# A nanobody at a strand and loop site on an actinomycete thioesterase

An arginine, long in reach and positively charged, is the most distinctive residue of this site on a thioesterase from Actinomycetes. It lies on a strand just before a threonine-rich loop, with valines and glutamates on strands nearby. All structures and changes in binding described here came from computational prediction, and none was measured experimentally.

Target sequence: MTHRDAFNAALAHLVPQAHRMGVRAVELEPGRIACRVPLDGNGNHIGTMYAGVLFTVAEVLGGGICLPSFDLTRYYPVVRSVRIDFTKPARTDVVAEAALDGIEAIRTEVQAHGRADFTLNATLRDTTGIVVASTEGAYQLRAR

Starting nanobody: EVQLVESGGGLVQAGGSLRLSCVASGITSNLSHMAWYRQPPGNERDWVATILVDLTFYADSVKGRFTVSRDNAKNTLYLQMNSLEPEDTATYYCWDINRDIWGQGTLVTVSS

The two are predicted to dock like this:
């Protein structure tokens, strides 16, 4: 079972609202995550994707990327803040992606000090490749 | 410096096939975020197909007829175009989404 398949299998239980929106990971590897969400069922009154859905598909990346990247029996992530900028209308399904560099440094820091801060920035693109939103997320990994 | 060069365009009769190539030079990382667009004569540039990560997406007008693919070993993006129609006549461009670089285009003319 891949990390992607494990995340998708657990999503209905762990984050039922994201699952109902149709959020699914399409890639999940240490330091790399991509999720998609359909426009169908998630539109607003003018036929673009509801802003709350865009936030949701971006926000779940933070918890999801930790699954393959860190030992979650020893550590847990905390979201501190997420800023989202909506730059263009989302008129298709959306793919949200993030990457996390420096995983070993984060592990070393949390092992030494019980906490490690990290930033996770996401890009949200429509199916034509156009950026429709972006996020800047501040997180902390904490020892249990 | 990264450059994209399209090739494989030409004149083809309706119902025919063409395979377009887009070769990336100057960098050898993967082609994980790529798209094809086309500009019909006298019209604006229209979206054709996209690769994002491992997902592929197609405009409704080309679904089932066109296939986008890549060969990272050759730094090449492909567009296989089958069952061509006169409405497919356009200059075809590839786009490296992450680098925001476009090719110069290759002309496809479909005659009836």
């Amino acid at each position: 079972m891949t990390h992607r398949d494990a995340f998708n299998a657990a999503l209905a239980h762990l984050v039922p609202q994201a699952h109902r929106m149709g959020v699914r990971a399409v890639e999940l590897e240490p330091g790399r995550i991509a999720c998609r969400v359909p426009l169908d069922g998630n539109g607003n009154h003018i036929g673009t994707m509801y802003a709350g859905v865009l936030f949701t598909v971006a926000e779940v990346l933070g918890g999801g990327i930790c699954l393959p990247s860190f030992d979650l029996t020893r550590y847990y992530p905390v979201v501190r803040s997420v800023r989202i900028d909506f730059t263009k209308p989302a008129r298709t399904d959306v793919v949200a992606e993030a990457a996390l560099d420096g995983i070993e440094a984060i592990r070393t820091e949390v092992q030494a000090h019980g906490r490690a801060d990290f930033t996770l920035n996401a890009t949200l693109r429509d199916t034509t490749g156009i950026v429709v939103a972006s996020t800047e997320g501040a997180y902390q990994l904490r020892a249990r | 410096e990264v450059q994209l060069v399209e090739s494989g365009g030409g004149l083809v009769q309706a119902g025919g096939s063409l395979r377009l190539s887009c070769v990336a030079s100057g960098i050898t990382s993967n082609l994980s975020h790529m798209a094809w667009y086309r500009q019909p004569p006298g019209n604006e540039r229209d979206w054709v197909a996209t690769i994002l990560v491992d997902l592929t997406f197609y405009a409704d007008s080309v679904k089932g007829r066109f296939t986008v693919s890549r060969d990272n070993a050759k730094n090449t993006l492909y567009l296989q175009m089958n069952s061509l129609e006169p409405e497919d006549t356009a200059t075809y461009y590839c786009w490296d989404i992450n680098r925001d670089i476009w090719g110069q285009g290759t002309l496809v003319t479909v005659s009836s």

Residues are numbered sequentially along each chain, without an antibody numbering scheme. A script chose the substitutions, and each candidate was built on and compared with the current lead, initially the starting nanobody.

## CDR2 and its surroundings

The CDR2 pair L55→M/F57→L was predicted to destabilize the complex greatly. In the starting model, the binder's L55 rested against target V26, and its F57 covered target V95 and T127. The candidate could not be placed reliably. A more flexible chain at 55 or the loss of the flat ring at 57 may have loosened this nonpolar contact, but the two effects could not be separated.

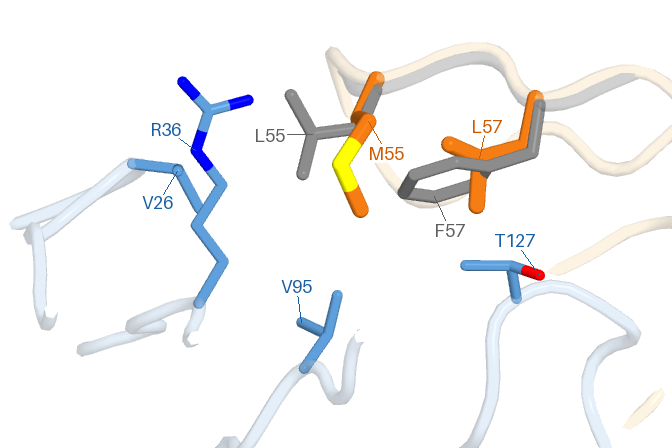
Close-up of L55→M/F57→L, laid onto the earlier design's pose near target V26, R36, V95 and T127, with old side chains gray, new ones orange and target residues blue. Each close-up shows one of several predicted models, with close polar atoms joined by dashes; a bond that most other predictions lack is treated as absent in the text.

T50→N, also in CDR2, brought a large predicted loss of stability. The binder's threonine had formed a hydrogen bond with the backbone of target T127, whereas the variant had no dependable binding mode. Asparagine can also form hydrogen bonds, but its longer amide may not have fitted so close to the target's main chain.

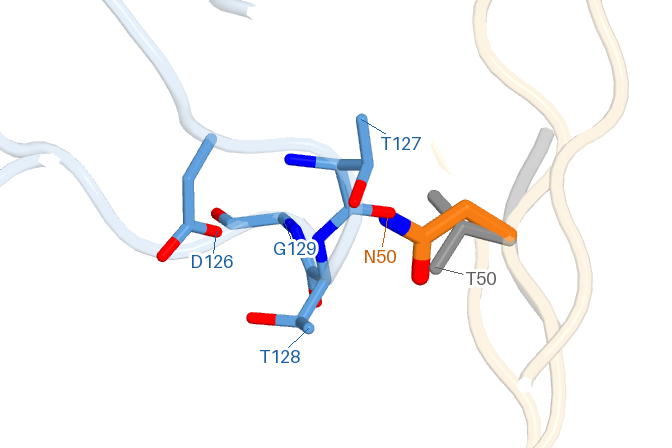
T50→N laid onto the earlier design's pose, with target D126, T127, T128 and G129.

Combining substitutions in CDR2 and CDR3, L52→T/N98→Q was predicted to be strongly destabilizing. The binder's L52 had lain against target V95 and R125, and its N98 had hydrogen-bonded to that same arginine. The new arrangement was uncertain. Threonine offered less nonpolar surface and glutamine moved the amide farther out, so either could have disturbed the contacts around the arginine.

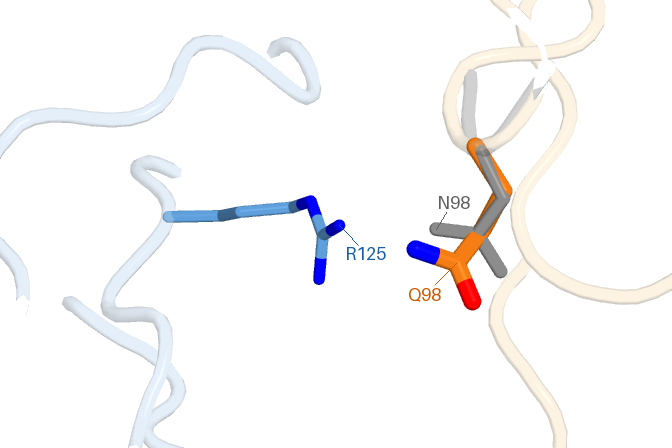
N98→Q laid onto the earlier design's pose beside target R125.

## The target's E97 and R125

In CDR1, H33→N was predicted to stabilize the complex. The binder's histidine had both pressed against target E97 and hydrogen-bonded to it. Asparagine kept the hydrogen bond without the packing, and the binder's T50 gained close contact with target T127. A smaller donor may have satisfied the glutamate while letting the nanobody settle against the loop. This candidate became the current lead.

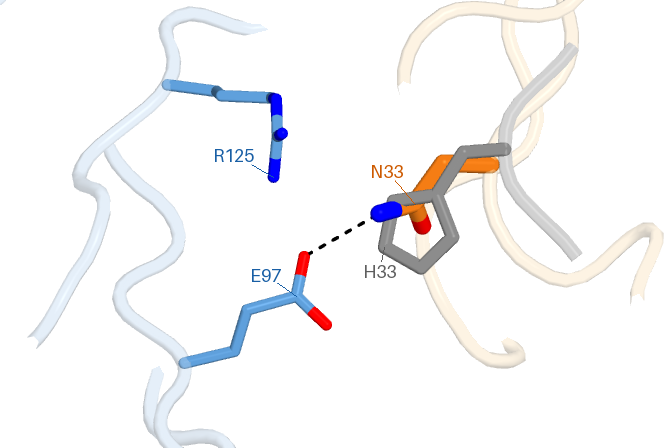
Close-up of H33→N with target E97 and R125.

With N98→D in CDR3, the predicted stability of the complex rose sharply. The binder's hydrogen bond to target R125 became a salt bridge. Aspartate has nearly the same shape as asparagine, so it probably added attraction to the positive guanidinium group without requiring a new geometry. The substitution was carried forward alongside N33.

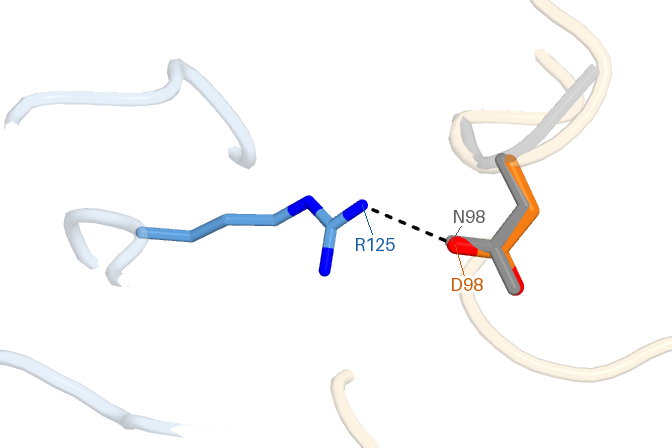
Close-up of N98→D with target R125.

## CDR3 against the target loop

The neighboring CDR3 substitution I97→K was predicted to destabilize the complex severely. The binder's isoleucine had nestled against target R125 and G129, and no trustworthy placement emerged with lysine. An arginine's hydrocarbon stem can accept a nonpolar neighbor, but a second positive charge would probably be repelled by its tip.

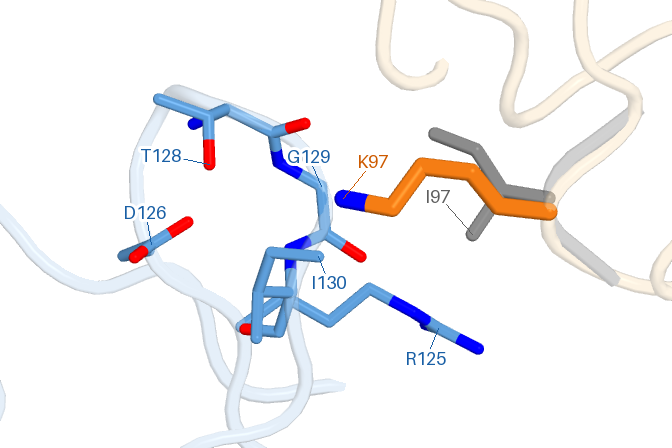
I97→K laid onto the earlier design's pose, with target R125, D126, T128, G129 and I130.

A large predicted destabilization followed W95→Q, at the base of CDR3. The binder's tryptophan had covered target G129 and I130. With glutamine the nanobody was modelled in a different pose, where the new residue hydrogen-bonded to the backbone of target M1. Glycine leaves the main chain accessible to a broad ring, and losing that fit may have released the nanobody from its original position.

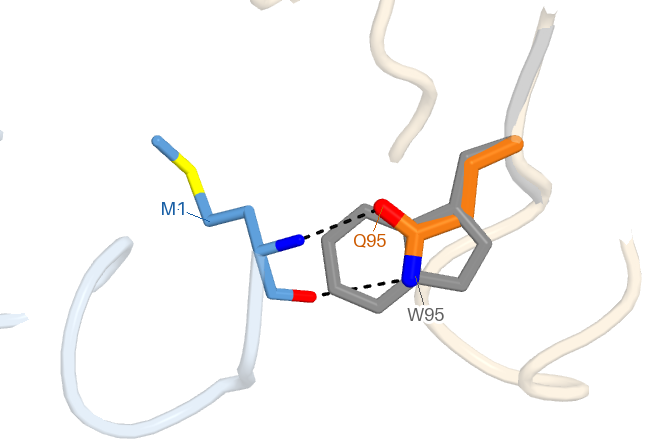
W95→Q with the old binder laid onto the new pose, showing target M1.

## CDR2 beside V26, V95 and T127 of the target

The smaller CDR2 side chains of L55→G/F57→V were predicted to make the complex far less stable. In the current lead, the binder's L55 and F57 both touched target R36 in addition to their original partners. The candidate's position could not be resolved. Removing one side chain and shortening the other presumably left this patch poorly covered, although the share of each was unknown.

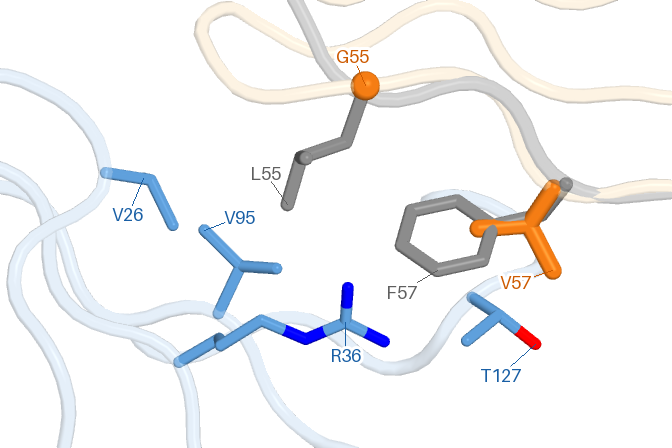
L55→G/F57→V laid onto the earlier design's pose, with target V26, R36, V95 and T127.

For T50→L in CDR2, the prediction was a large destabilization. The binder's threonine had been hydrogen-bonded to the backbone of target T127 and in contact with T127 and T128, while the leucine variant had no reliable fit. Leucine lacks a hydroxyl and, like asparagine, is larger than threonine, which suggested little spare room against the loop.

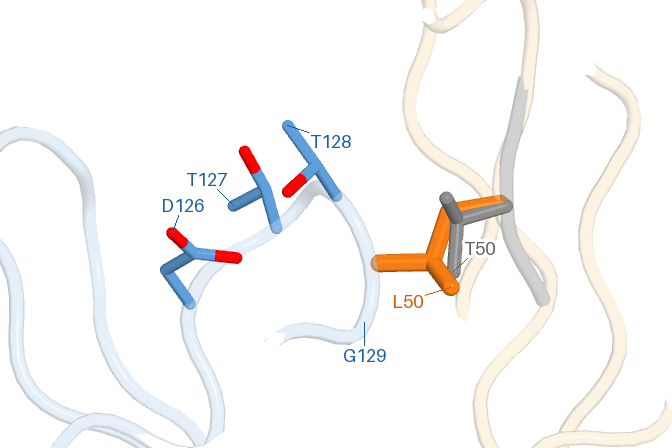
T50→L laid onto the earlier design's pose, with target D126, T127, T128 and G129.

On its own, the CDR2 substitution L55→F greatly lowered the predicted stability. The binder's phenylalanine met target V26 and R36 just as leucine had, so the contacts did not explain the result. The rigid ring may have fitted the same surface less comfortably.

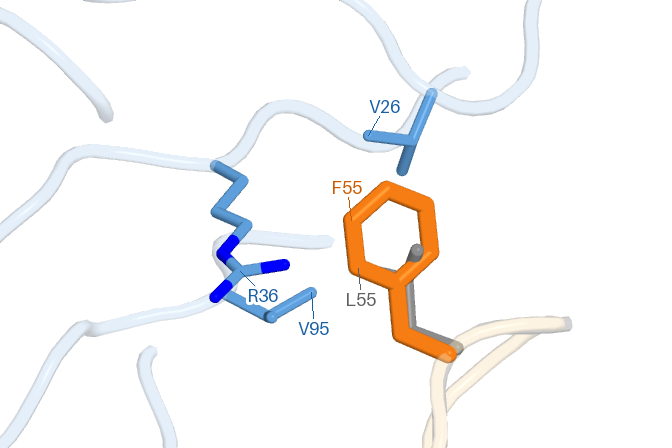
Close-up of L55→F with target V26, R36 and V95.

L55→W, at the same position, was also predicted to be heavily destabilizing. The leucine's contacts with target V26 and R36 gave way to an uncertain binding mode. Together with the phenylalanine result, this suggested that the site suited a medium aliphatic side chain better than a bulky aromatic one.

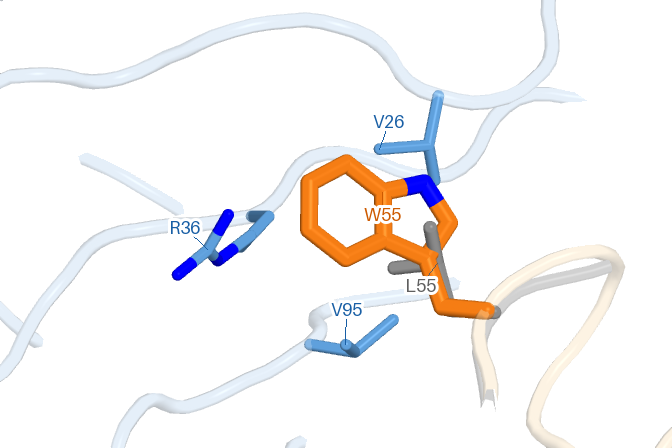
Close-up of L55→W with target V26, R36 and V95.

Changing the nearby CDR2 aromatic alone, F57→I, produced a steep fall in predicted stability. The binder's phenylalanine had spanned target R36, V95 and T127, and the isoleucine variant could not be positioned with confidence. Hydrophobicity alone was apparently insufficient, perhaps because a short branched chain could not cover the same area as the ring.

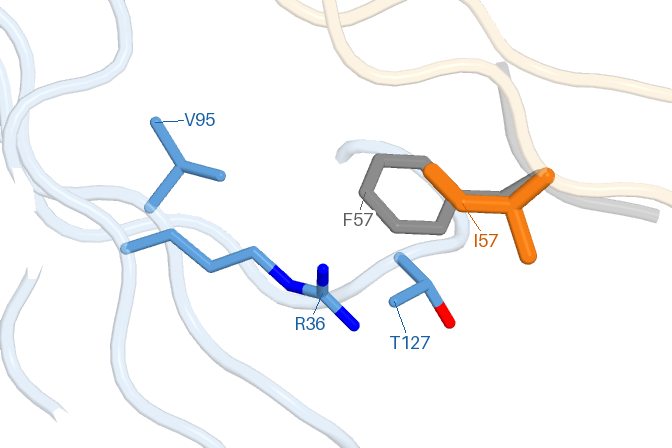
Close-up of F57→I with target R36, V95 and T127.

## Main-chain contacts and adjacent packing

D54→N/I97→L, in CDR2 and CDR3 respectively, was predicted to stabilize the complex. The binder's D54 had made no consistent target contact, whereas N54 hydrogen-bonded to the backbone of target V26, plausibly because an amide can donate where a carboxylate cannot. The binder's L97 kept the contacts with target R125 and G129 and added a hydrogen bond from its own backbone to R125. Neither substitution could be credited alone, and both entered the current lead.

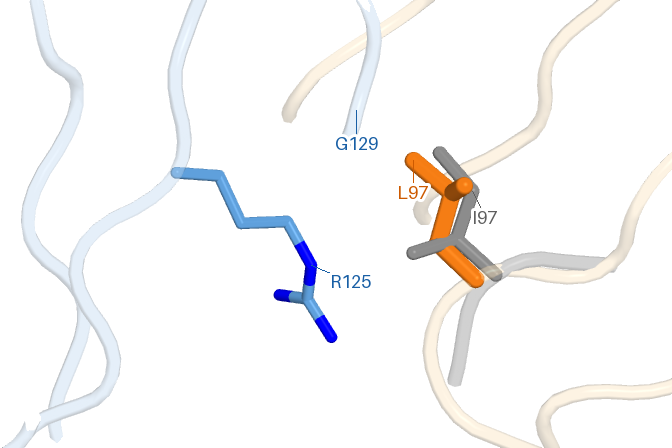
Close-up of I97→L with target R125 and G129.

T50→S in CDR2 left the predicted stability essentially unchanged. The binder's serine preserved the hydrogen bond to the backbone of target T127 but no longer packed against that residue, which the binder's L52 now touched. Set beside asparagine and leucine, this implied that a small hydroxyl-bearing side chain mattered more than threonine's methyl group. The current lead retained T50.

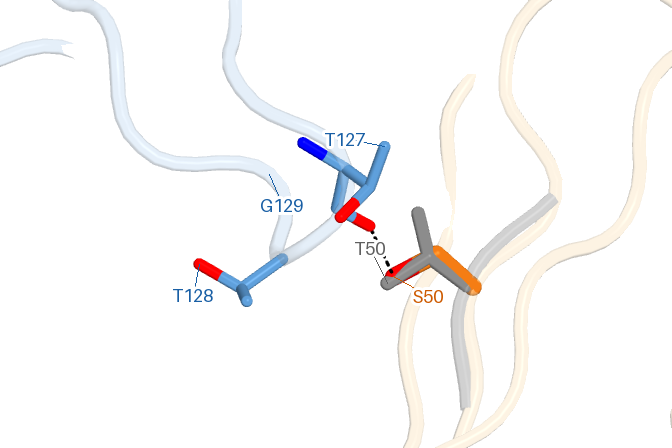
Close-up of T50→S with target T127, T128 and G129.

The complex was predicted to be much less stable with F57→T in CDR2. The binder's threonine stayed in contact with target T127 and formed a hydrogen bond to its backbone, but lost the ring's contacts with target R36 and V95. As with isoleucine, reduced coverage was the likely cost, and the new bond did not appear to offset it.

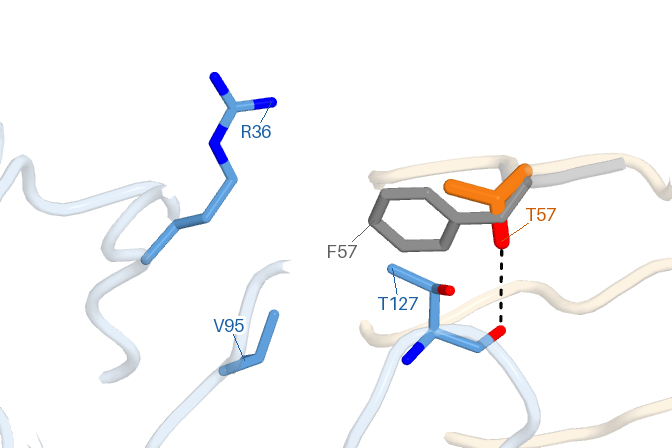
Close-up of F57→T with target R36, V95 and T127.

V53→F/L97→I, which enlarged a CDR2 residue and reverted one in CDR3, was predicted to destabilize the complex greatly. The binder's V53 had touched target E27, A34 and E97, and phenylalanine extended this to V26 and V95. However, the binder's I97 lost the backbone hydrogen bond to target R125 and the contact with G129, and its L52 also lost contact with R125. The larger ring may have shifted the nanobody away from the arginine, although the reversion could also have contributed.

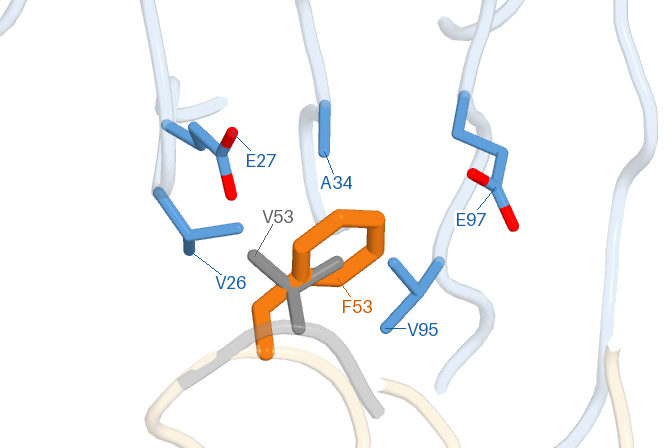
Close-up of V53→F with target V26, E27, A34, V95 and E97.

## The interface as a whole

The best design overall carried H33→N/D54→N/I97→L/N98→D. It was predicted to form a far more stable complex than the starting nanobody, and its interface was modelled with confidence.

Final nanobody: EVQLVESGGGLVQAGGSLRLSCVASGITSNLSNMAWYRQPPGNERDWVATILVNLTFYADSVKGRFTVSRDNAKNTLYLQMNSLEPEDTATYYCWDLDRDIWGQGTLVTVSS

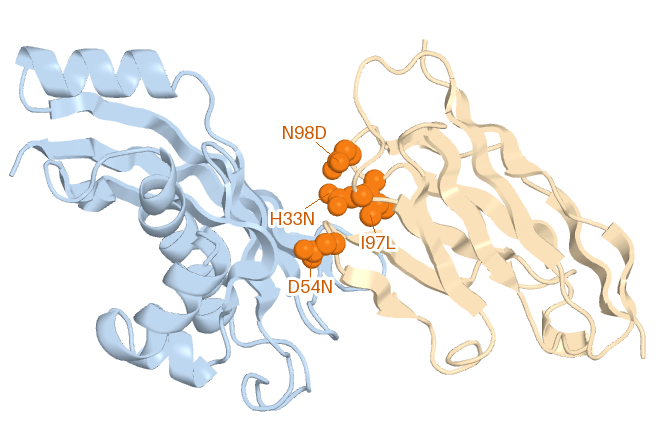
The whole final complex, with the target pale blue, the binder pale orange and side chains that differ from the start shown as orange spheres.

The predictions favored a binder that met target R125 with a short acidic side chain at position 98, even though that charge lay near target E97, and with an aliphatic neighbor at binder position 97. Target E97 was suited by a compact hydrogen-bond donor at 33. Asparagine at 54, reaching the backbone of target V26, was favored only as tested together with leucine at 97.

Along the target's T127 to I130 loop, the models preferred a small hydroxyl side chain at binder position 50 and tryptophan at 95. The framework residues Y37 and W47 also contacted this loop but were never varied. Across the target's strands, leucine at 55 and phenylalanine at 57 were favored, while support for the binder's L52 and V53 came only from paired substitutions. The predictions argued against a positive charge beside target R125, larger side chains at binder position 50, aromatics at 55, and smaller replacements for the rings at 57 and 95.